The target is a phage tail assembly protein from Pseudomonadota, and the sequence shown may be only one domain of it.

Target sequence: MTQKAAQPDQAAIALDTPIQRGEQTITDVMLRKPRSGELRGLTLNDLLHMEAGALIKLIPRISTPMLTETDMNRLDPADLTQMGTAVAGFLLPRAMKAADSLPV

Starting binder, a minibinder of 87 residues: SEEEILRRIKERTMRFLAKIAEKFPDSKAAKQLVIVFAYLTAMDISRRELLRGLRNFRKHLKAAGILEDEELKREIDEIIREAARGL

The predicted pose of the binder on its target:
Amino acid sequence: MTQKAAQPDQAAIALDTPIQRGEQTITDVMLRKPRSGELRGLTLNDLLHMEAGALIKLIPRISTPMLTETDMNRLDPADLTQMGTAVAGFLLPRAMKAADSLPV
Amino acid sequence: SEEEILRRIKERTMRFLAKIAEKFPDSKAAKQLVIVFAYLTAMDISRRELLRGLRNFRKHLKAAGILEDEELKREIDEIIREAARGL
Repeated sequence: MTQKAAQPDQAAIALDTPIQRGEQTITDVMLRKPRSGELRGLTLNDLLHMEAGALIKLIPRISTPMLTETDMNRLDPADLTQMGTAVAGFLLPRAMKAADSLPV
Repeated sequence: SEEEILRRIKERTMRFLAKIAEKFPDSKAAKQLVIVFAYLTAMDISRRELLRGLRNFRKHLKAAGILEDEELKREIDEIIREAARGL
């Protein structure tokens, strides 16, 4: 049974390629919706375009367990894409997200 | 005109996105990518910004395994080539 909402303030990401930290293995990462201060130095445009450089900087600020930029630079591209779509989803305007489900 | 070219590229992009959704109806990754890029394509953006988005989108389509479909691979490459022509 899934517990994940369609557009939650959090997203659970099961990694295609686990991250190795010595003897620790990270297989799942939780991302949360960033707060405005966590977007410092980043633009909404870069994040909506899923720019790798922007994602590498943002995701460490919002991930549990906390990922480093080194982890991000070695991340499987498929996992980066999954995380990027989650991030972009957090930032889409509410009206845009609701367009498919609401009458005008 | 530049405006007409941009409109054509956006229309072609939207048809491409619809094709992805049709070919991958049960893929969460494909659905999410289509939604995000449809939003970007609908925005009032320059041709250069659309080209930037298309190139990033192609990378993410490849990462998600969607470009193993040769028709989709050819089509995104053609769209990018059209968007880049003369820039």

Every structure and every effect described here is computed, with binding judged at the predicted interface; nothing has been measured.

## Arg52Phe

The first swap, Arg52Phe, falls on helix 3 of the binder. It renders the binder less potent at binding the target, by prediction, and the starting design remains the best design so far. In that design, the binder's Arg52 forms salt bridges with the target's Asp46 and Glu51 and also packs against the target's His49 and Glu51. Phenylalanine is large enough to pack but carries no charge, so it cannot form either salt bridge. That loss probably explains the drop, although the model does not place Phe52 reliably enough to show what it touches instead.

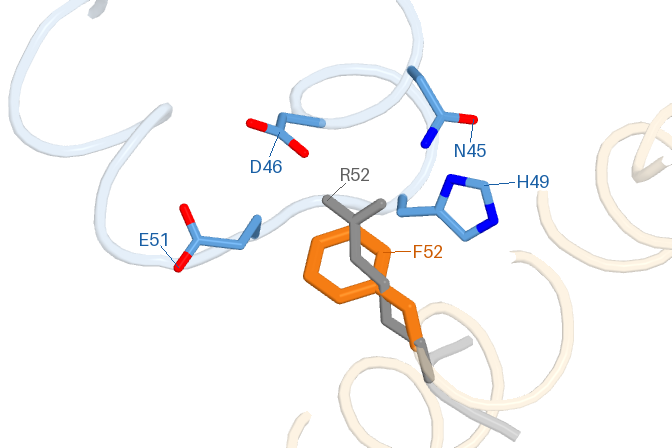
Close-up of Arg52Phe, with the old side chain in gray, the new one in orange and the target's Asn45, Asp46, His49 and Glu51 in blue. These views use one predicted model apiece and draw its polar contacts as dashes; the text follows the consensus of the predictions, so the two can differ.

## His60Asn

The next design changes another helix 3 residue of the binder, with His60Asn. What this swap does, basically, is reduce predicted binding, and by a large margin, so it is not kept. The binder's His60 does several jobs at once: its side chain hydrogen-bonds to the backbone of the target's Met50 and to the target's Thr81, and it packs on both residues. Asparagine is still polar, but it is smaller and has no aromatic ring. The likely inference is that it cannot replace the whole set of contacts. Its own position in the complex is uncertain.

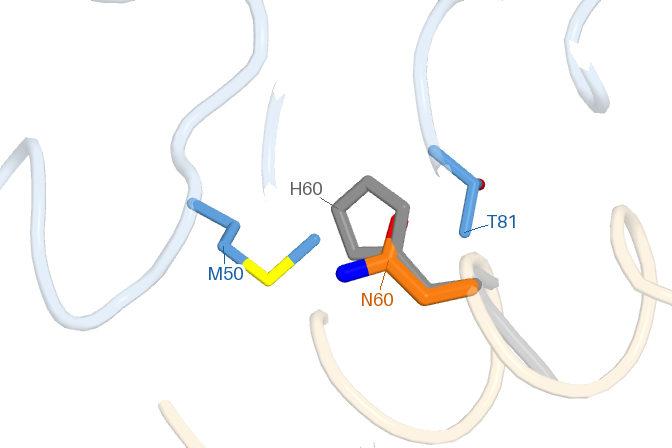
Close-up of His60Asn, the variant laid onto the earlier design's pose, with the target's Met50 and Thr81.

## Leu33Lys

Leu33Lys moves the test to helix 2 of the binder. Effect on predicted binding: strongly unfavorable. The best design so far keeps its leucine. The binder's Leu33 packs on the target's Met50, Thr81 and Thr85, a patch where a greasy side chain has Met50 and the threonine methyl groups to rest against. Lysine brings a positive charge, which is costly to bury among such neighbors, and this is the probable reason for the fall. The model gives no dependable position for Lys33.

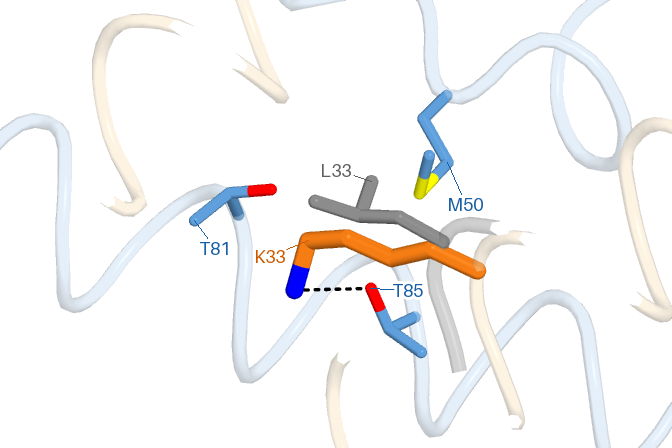
Close-up of Leu33Lys, with the target's Met50, Thr81 and Thr85.

## Tyr39Ile/Glu49Val

Two swaps arrive together here: Tyr39Ile on helix 2 of the binder and Glu49Val on helix 3. The complex between the target and this variant is predicted to bind far less tightly than the best design so far, and neither change is carried forward. The binder's Tyr39 packs on the target's Leu92, Pro93 and Met96, while the binder's Glu49 hydrogen-bonds to the target's Asn45. Isoleucine lacks the aromatic ring, and valine cannot make a side-chain hydrogen bond. Either loss could matter, and this design cannot say how the damage divides between them. Neither new side chain is placed with confidence.

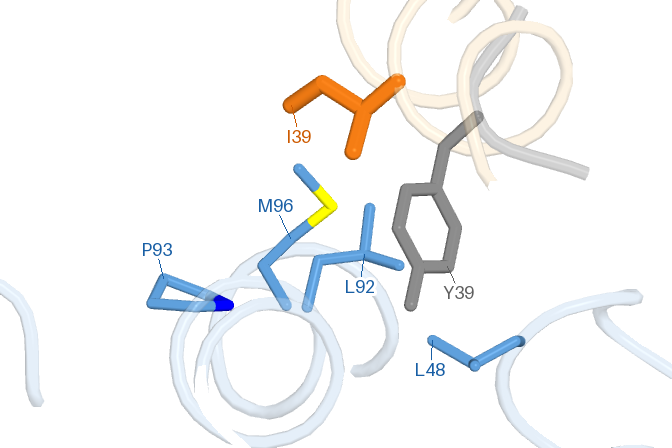
Close-up of Tyr39Ile, with the target's Leu48, Leu92, Pro93 and Met96.

## Ala64Val

Ala64Val enlarges a small side chain on helix 3 of the binder. For this binder, the swap is predicted to help binding, and Val64 is carried forward into a new best design so far. Ala64 has no lasting contact with the target, whereas Val64 packs on the target's Ala78 and Thr81. The added hydrophobic surface is a plausible source of the gain. Nearby contacts also shift: the binder's Gln32 now hydrogen-bonds to the target's Thr85, Val36 adds packing on that same threonine, and the backbone of Glu49 hydrogen-bonds to the target's His49. In exchange, the binder's Leu40 gives up its packing on the target's Leu48.

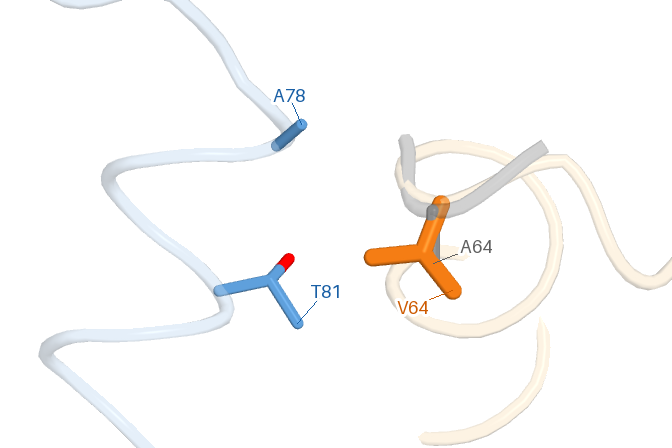
Close-up of Ala64Val, with the target's Ala78 and Thr81.

## Val36Phe

Val36Phe puts a much bulkier residue on helix 2 of the binder. It renders the binder far less potent at binding the target, according to the prediction, so Val36 stays. In the best design so far, the binder's Val36 packs on the target's Thr85 and Ala88, both small residues. A phenyl ring probably needs more room than this spot offers. That remains an inference, because the model cannot settle where Phe36 goes.

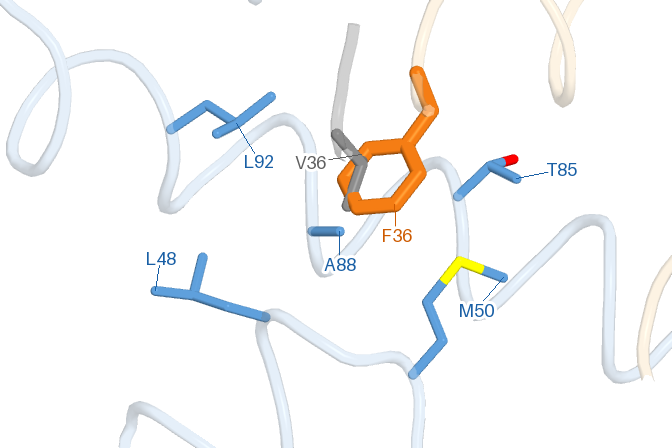
Close-up of Val36Phe, with the target's Leu48, Met50, Thr85, Ala88 and Leu92.

## Glu49Trp/His60Asn

This design pairs Glu49Trp with His60Asn, both on helix 3 of the binder. What the pair does, basically, is reduce predicted binding severely, and neither swap is kept. The binder's Glu49 hydrogen-bonds to the target's Asn45 through its side chain and to the target's His49 through its backbone. The binder's His60 still holds the target's Met50 and Thr81 by hydrogen bonds and packing. His60Asn alone was already strongly unfavorable in the starting design, so it may account for much of this result. What Trp49 contributes cannot be separated out, and both new side chains are poorly defined in the model.

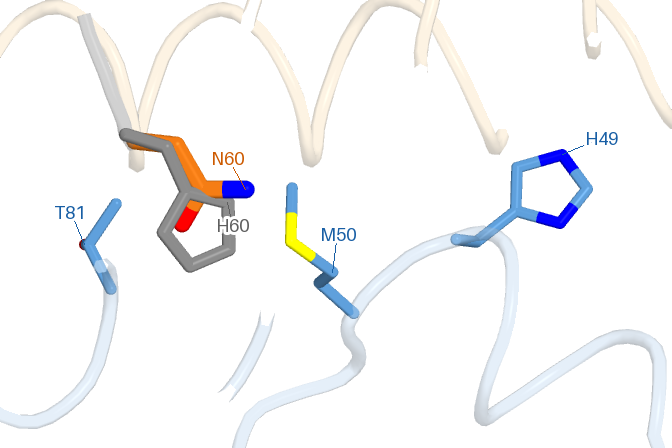
Close-up of His60Asn in the paired design, with the target's His49, Met50 and Thr81.

## His60Ser

His60Ser tries a still smaller polar residue at the same helix 3 position of the binder. Effect on predicted binding: unfavorable, and again by a wide margin. His60 remains in the best design so far. Serine can hydrogen-bond, but it is much shorter than histidine and has no ring to pack on the target's Met50 and Thr81. As with asparagine, polarity alone does not seem to be enough here. Where Ser60 would sit is unclear.

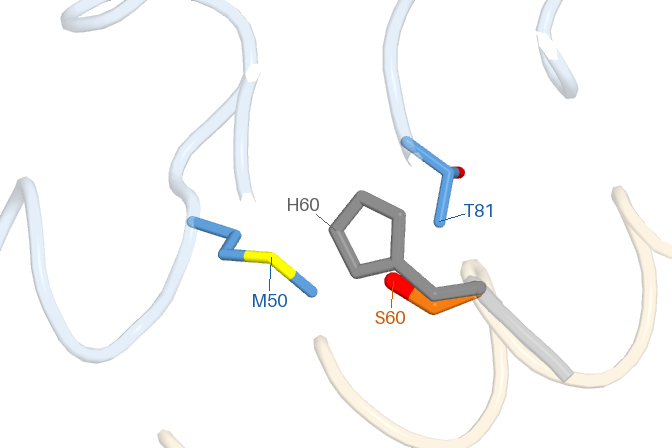
Close-up of His60Ser, with the target's Met50 and Thr81.

## Leu40Ala

Leu40Ala trims a large hydrophobic side chain on helix 2 of the binder. The complex between the target and this variant is predicted to bind more tightly than the best design so far, and Ala40 is carried forward. The binder's Leu40 packed on the target's His49; Ala40 packs on the target's Leu48 instead. Around it, the binder's Val36 and Phe37 gain packing on the target's Met50, and the binder's Asp44 gains a hydrogen bond to the target's His49. Some contacts go: Val36 leaves the target's Thr85, while Glu49's backbone hydrogen bond and Arg52's packing, both to the target's His49, disappear. A smaller side chain may let the surroundings resettle favorably, though the contacts do not prove it.

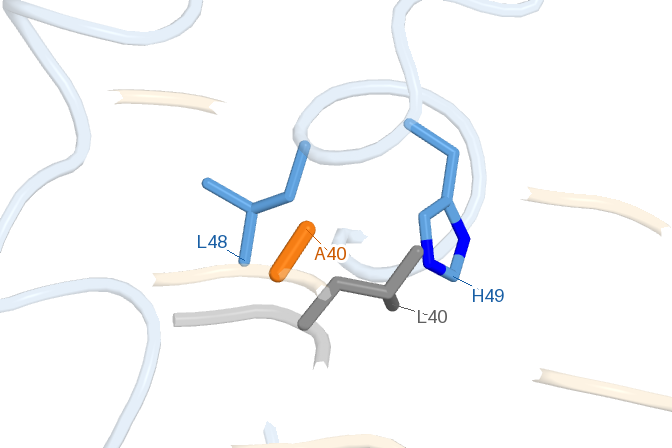
Close-up of Leu40Ala, with the target's Leu48 and His49.

## Ala29Leu/Val36Ile

Ala29Leu and Val36Ile both enlarge hydrophobic side chains on helix 2 of the binder. For this binder, the pair is predicted to help binding, and both swaps join the best design so far. Ala29 had no lasting contact with the target, but Leu29 packs on the target's Thr85. At position 36, valine packed on the target's Met50 and Ala88, while isoleucine packs on the target's Thr85 and Ala88. The binder's Leu33 loses its packing on Thr85 as these neighbors move in. Extra hydrophobic surface is a reasonable explanation, but the two swaps are never tested apart, so the credit stays shared.

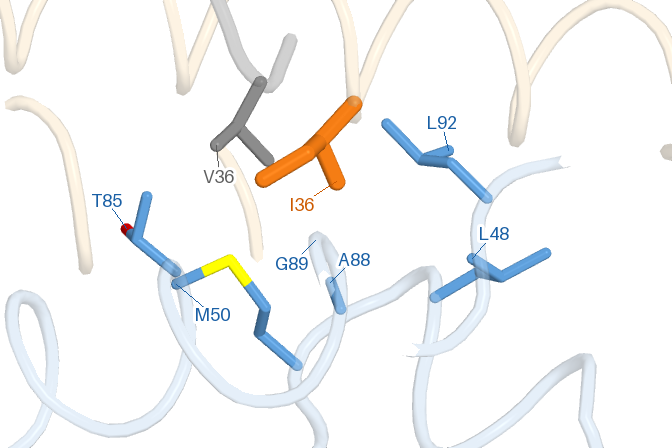
Close-up of Val36Ile, with the target's Leu48, Met50, Thr85, Ala88, Gly89 and Leu92.

## Gln32Lys

Gln32Lys adds a positive charge on helix 2 of the binder. It renders the binder neither more nor less potent at binding the target, by prediction, and Gln32 stays. The binder's Gln32 packs on the target's Thr85. Lys32 keeps that contact and also reaches the target's Ala99, while the binder's Ile35 gains packing on the target's Leu102. The new contacts bring no predicted advantage, and the model does not show why.

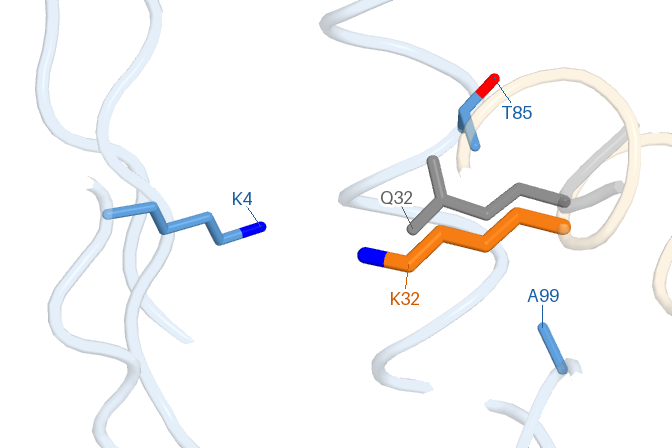
Close-up of Gln32Lys, with the target's Lys4, Thr85 and Ala99.

## Ile35Lys

Ile35Lys replaces a hydrophobic residue with a charged one, also on helix 2 of the binder. What it does, basically, is leave predicted binding as it was, so the best design so far is unchanged. The binder's Ile35 makes only slight contact with the target's Leu92 and Met96. Lys35 packs on both, and its side chain hydrogen-bonds to the backbone of the target's Met96, Lys97 and Ala99. The binder's Phe37 and Ala40 also gain packing on the target's His49. Against this, the binder's Arg52 loses its hydrogen bond to the target's Asn45, which may offset part of the gain.

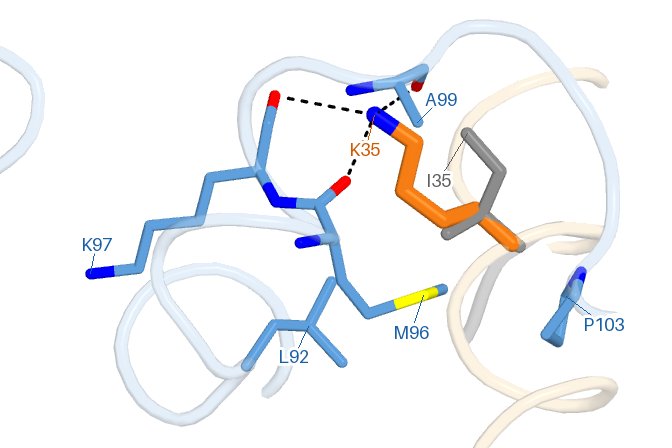
Close-up of Ile35Lys, with the target's Leu92, Met96, Lys97, Ala99 and Pro103.

## Lys31Asp/Glu49Ser

Lys31Asp reverses a charge on helix 2 of the binder, and Glu49Ser removes one on helix 3. Effect of the pair on predicted binding: neutral. Neither swap is carried forward. Position 31 has no lasting contact with the target before or after. At position 49, both glutamate and serine only graze the target's Asn45 and His49. With so little contact at either site, a small effect is unsurprising.

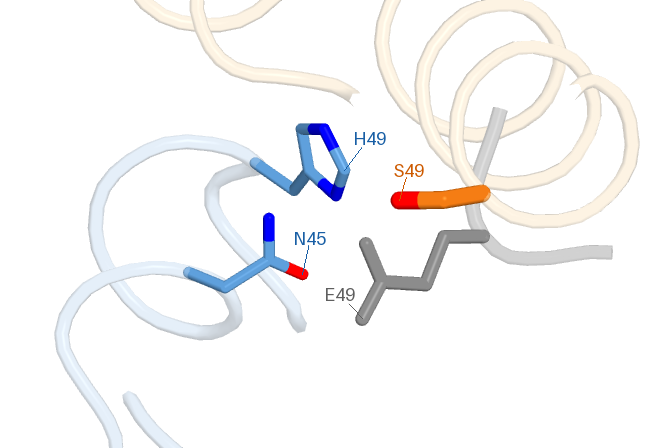
Close-up of Glu49Ser, with the target's Asn45 and His49.

## Lys31Arg

Lys31Arg keeps the positive charge at position 31 on helix 2 of the binder. The complex between the target and this variant is predicted to bind about as tightly as the best design so far, which keeps Lys31. The lysine has no lasting contact with the target; the arginine makes slight contact with the target's Asp100. Opposite charges should attract, but so faint a contact probably adds little.

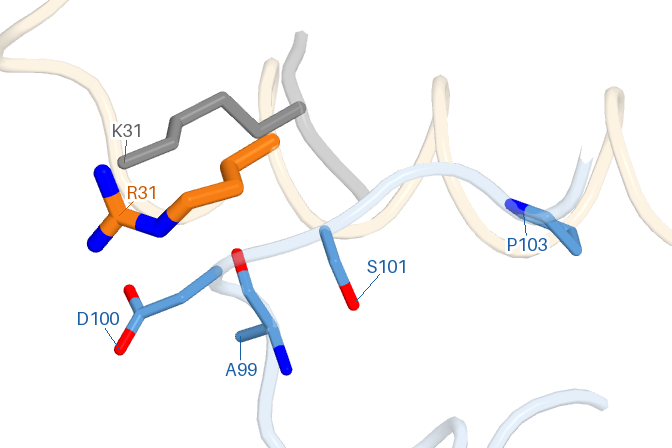
Close-up of Lys31Arg, with the target's Ala99, Asp100, Ser101 and Pro103.

## Ile36Leu

Ile36Leu exchanges two hydrophobic residues of equal size on helix 2 of the binder. For this binder, the swap is predicted to hinder binding, so Ile36 stays. Leu36 keeps the packing on the target's Thr85 and Ala88 and adds the target's Leu92, while the binder's Ala40 gains packing on the target's His49. By contacts alone, this should look no worse. The two side chains branch differently, and that difference in shape may matter, but the contacts do not explain the result.

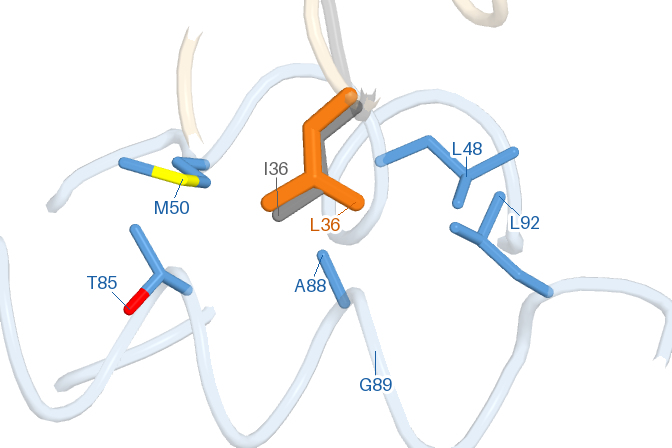
Close-up of Ile36Leu, with the target's Leu48, Met50, Thr85, Ala88, Gly89 and Leu92.

## Ala21Ser/Ile36Leu

Here Ile36Leu returns together with Ala21Ser, a small polar change on helix 1 of the binder. The pair renders the binder less potent at binding the target, by prediction, and neither swap is kept. Position 21 has no lasting contact with the target as alanine or as serine. Leu36 packs on the target's Ala88 and Leu92 but no longer on Thr85, and the binder's Ala40 again gains the target's His49. Since Ile36Leu is unfavorable by itself, it may be enough to explain the loss, with no sign that Ser21 rescues it.

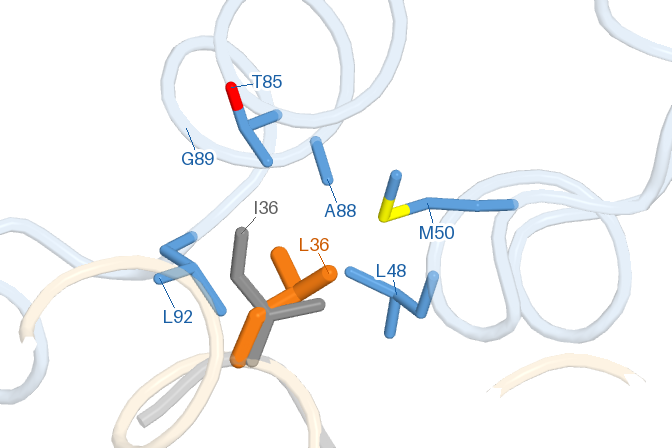
Close-up of Ile36Leu in the paired design, with the target's Leu48, Met50, Thr85, Ala88, Gly89 and Leu92.

## Phe37Ala

Phe37Ala removes an aromatic ring from helix 2 of the binder. What it does, basically, is leave predicted binding as it was, and Phe37 stays. In the best design so far, the binder's Phe37 has only slight contact with the target's Met50, and Ala37 has no lasting contact at all. A ring that contributes so little at the interface can probably be removed at little cost.

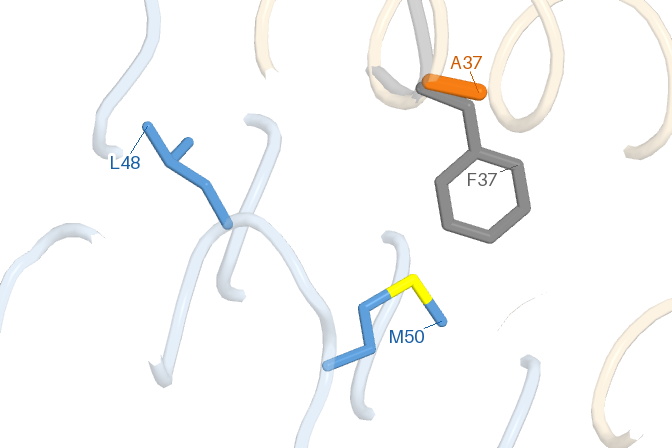
Close-up of Phe37Ala, with the target's Leu48 and Met50.

## The final design

The overall best is the design that carries Ala29Leu, Val36Ile, Leu40Ala and Ala64Val together. Its predicted binding is far better than that of the starting design.

Final binder: SEEEILRRIKERTMRFLAKIAEKFPDSKLAKQLVIIFAYATAMDISRRELLRGLRNFRKHLKAVGILEDEELKREIDEIIREAARGL

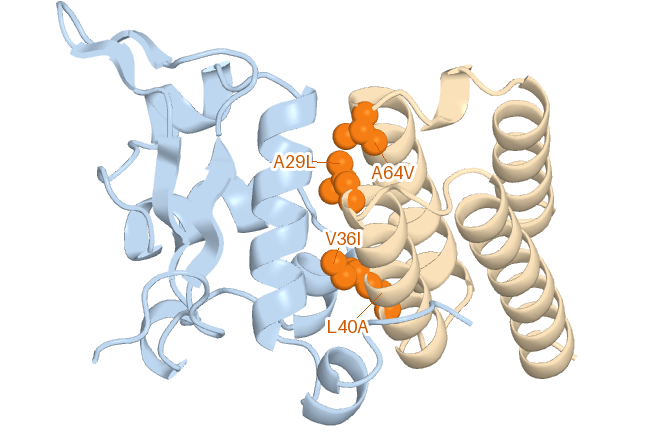
The whole final complex, with the target in pale blue, the binder in pale orange and the side chains that differ from the start as orange spheres.

## What this target wants from a binder

The predictions favor a binder that lays a hydrophobic helix 2 against the target's Met50, Thr85, Ala88 and Leu92, with helix 3 supplying polar contacts beside it. On helix 2, position 33 wants a hydrophobic side chain such as leucine and does not accept lysine. Position 36 favors isoleucine over leucine, and phenylalanine is strongly disfavored. Position 40 does better with alanine than with leucine. Leucine at 29 comes with a gain, but only alongside Val36Ile. Tyr39 packs broadly on the target and is worth keeping, though its one test also changed Glu49.

On helix 3, His60 is the clearest requirement: both asparagine and serine cost a great deal. Position 52 favors arginine, whose charge suits the target's Asp46, over phenylalanine. Position 64 rewards a modest hydrophobic side chain, valine over alanine.

Positions 31, 32, 35 and 37 tolerate change with little predicted effect, so extra contacts there are no guarantee of a gain. Position 49 is less clear, since it was only ever changed alongside another residue. The main things to avoid are a charge in the Leu33 patch, excess bulk at position 36, and any replacement for His60 that keeps its polarity but gives up its ring.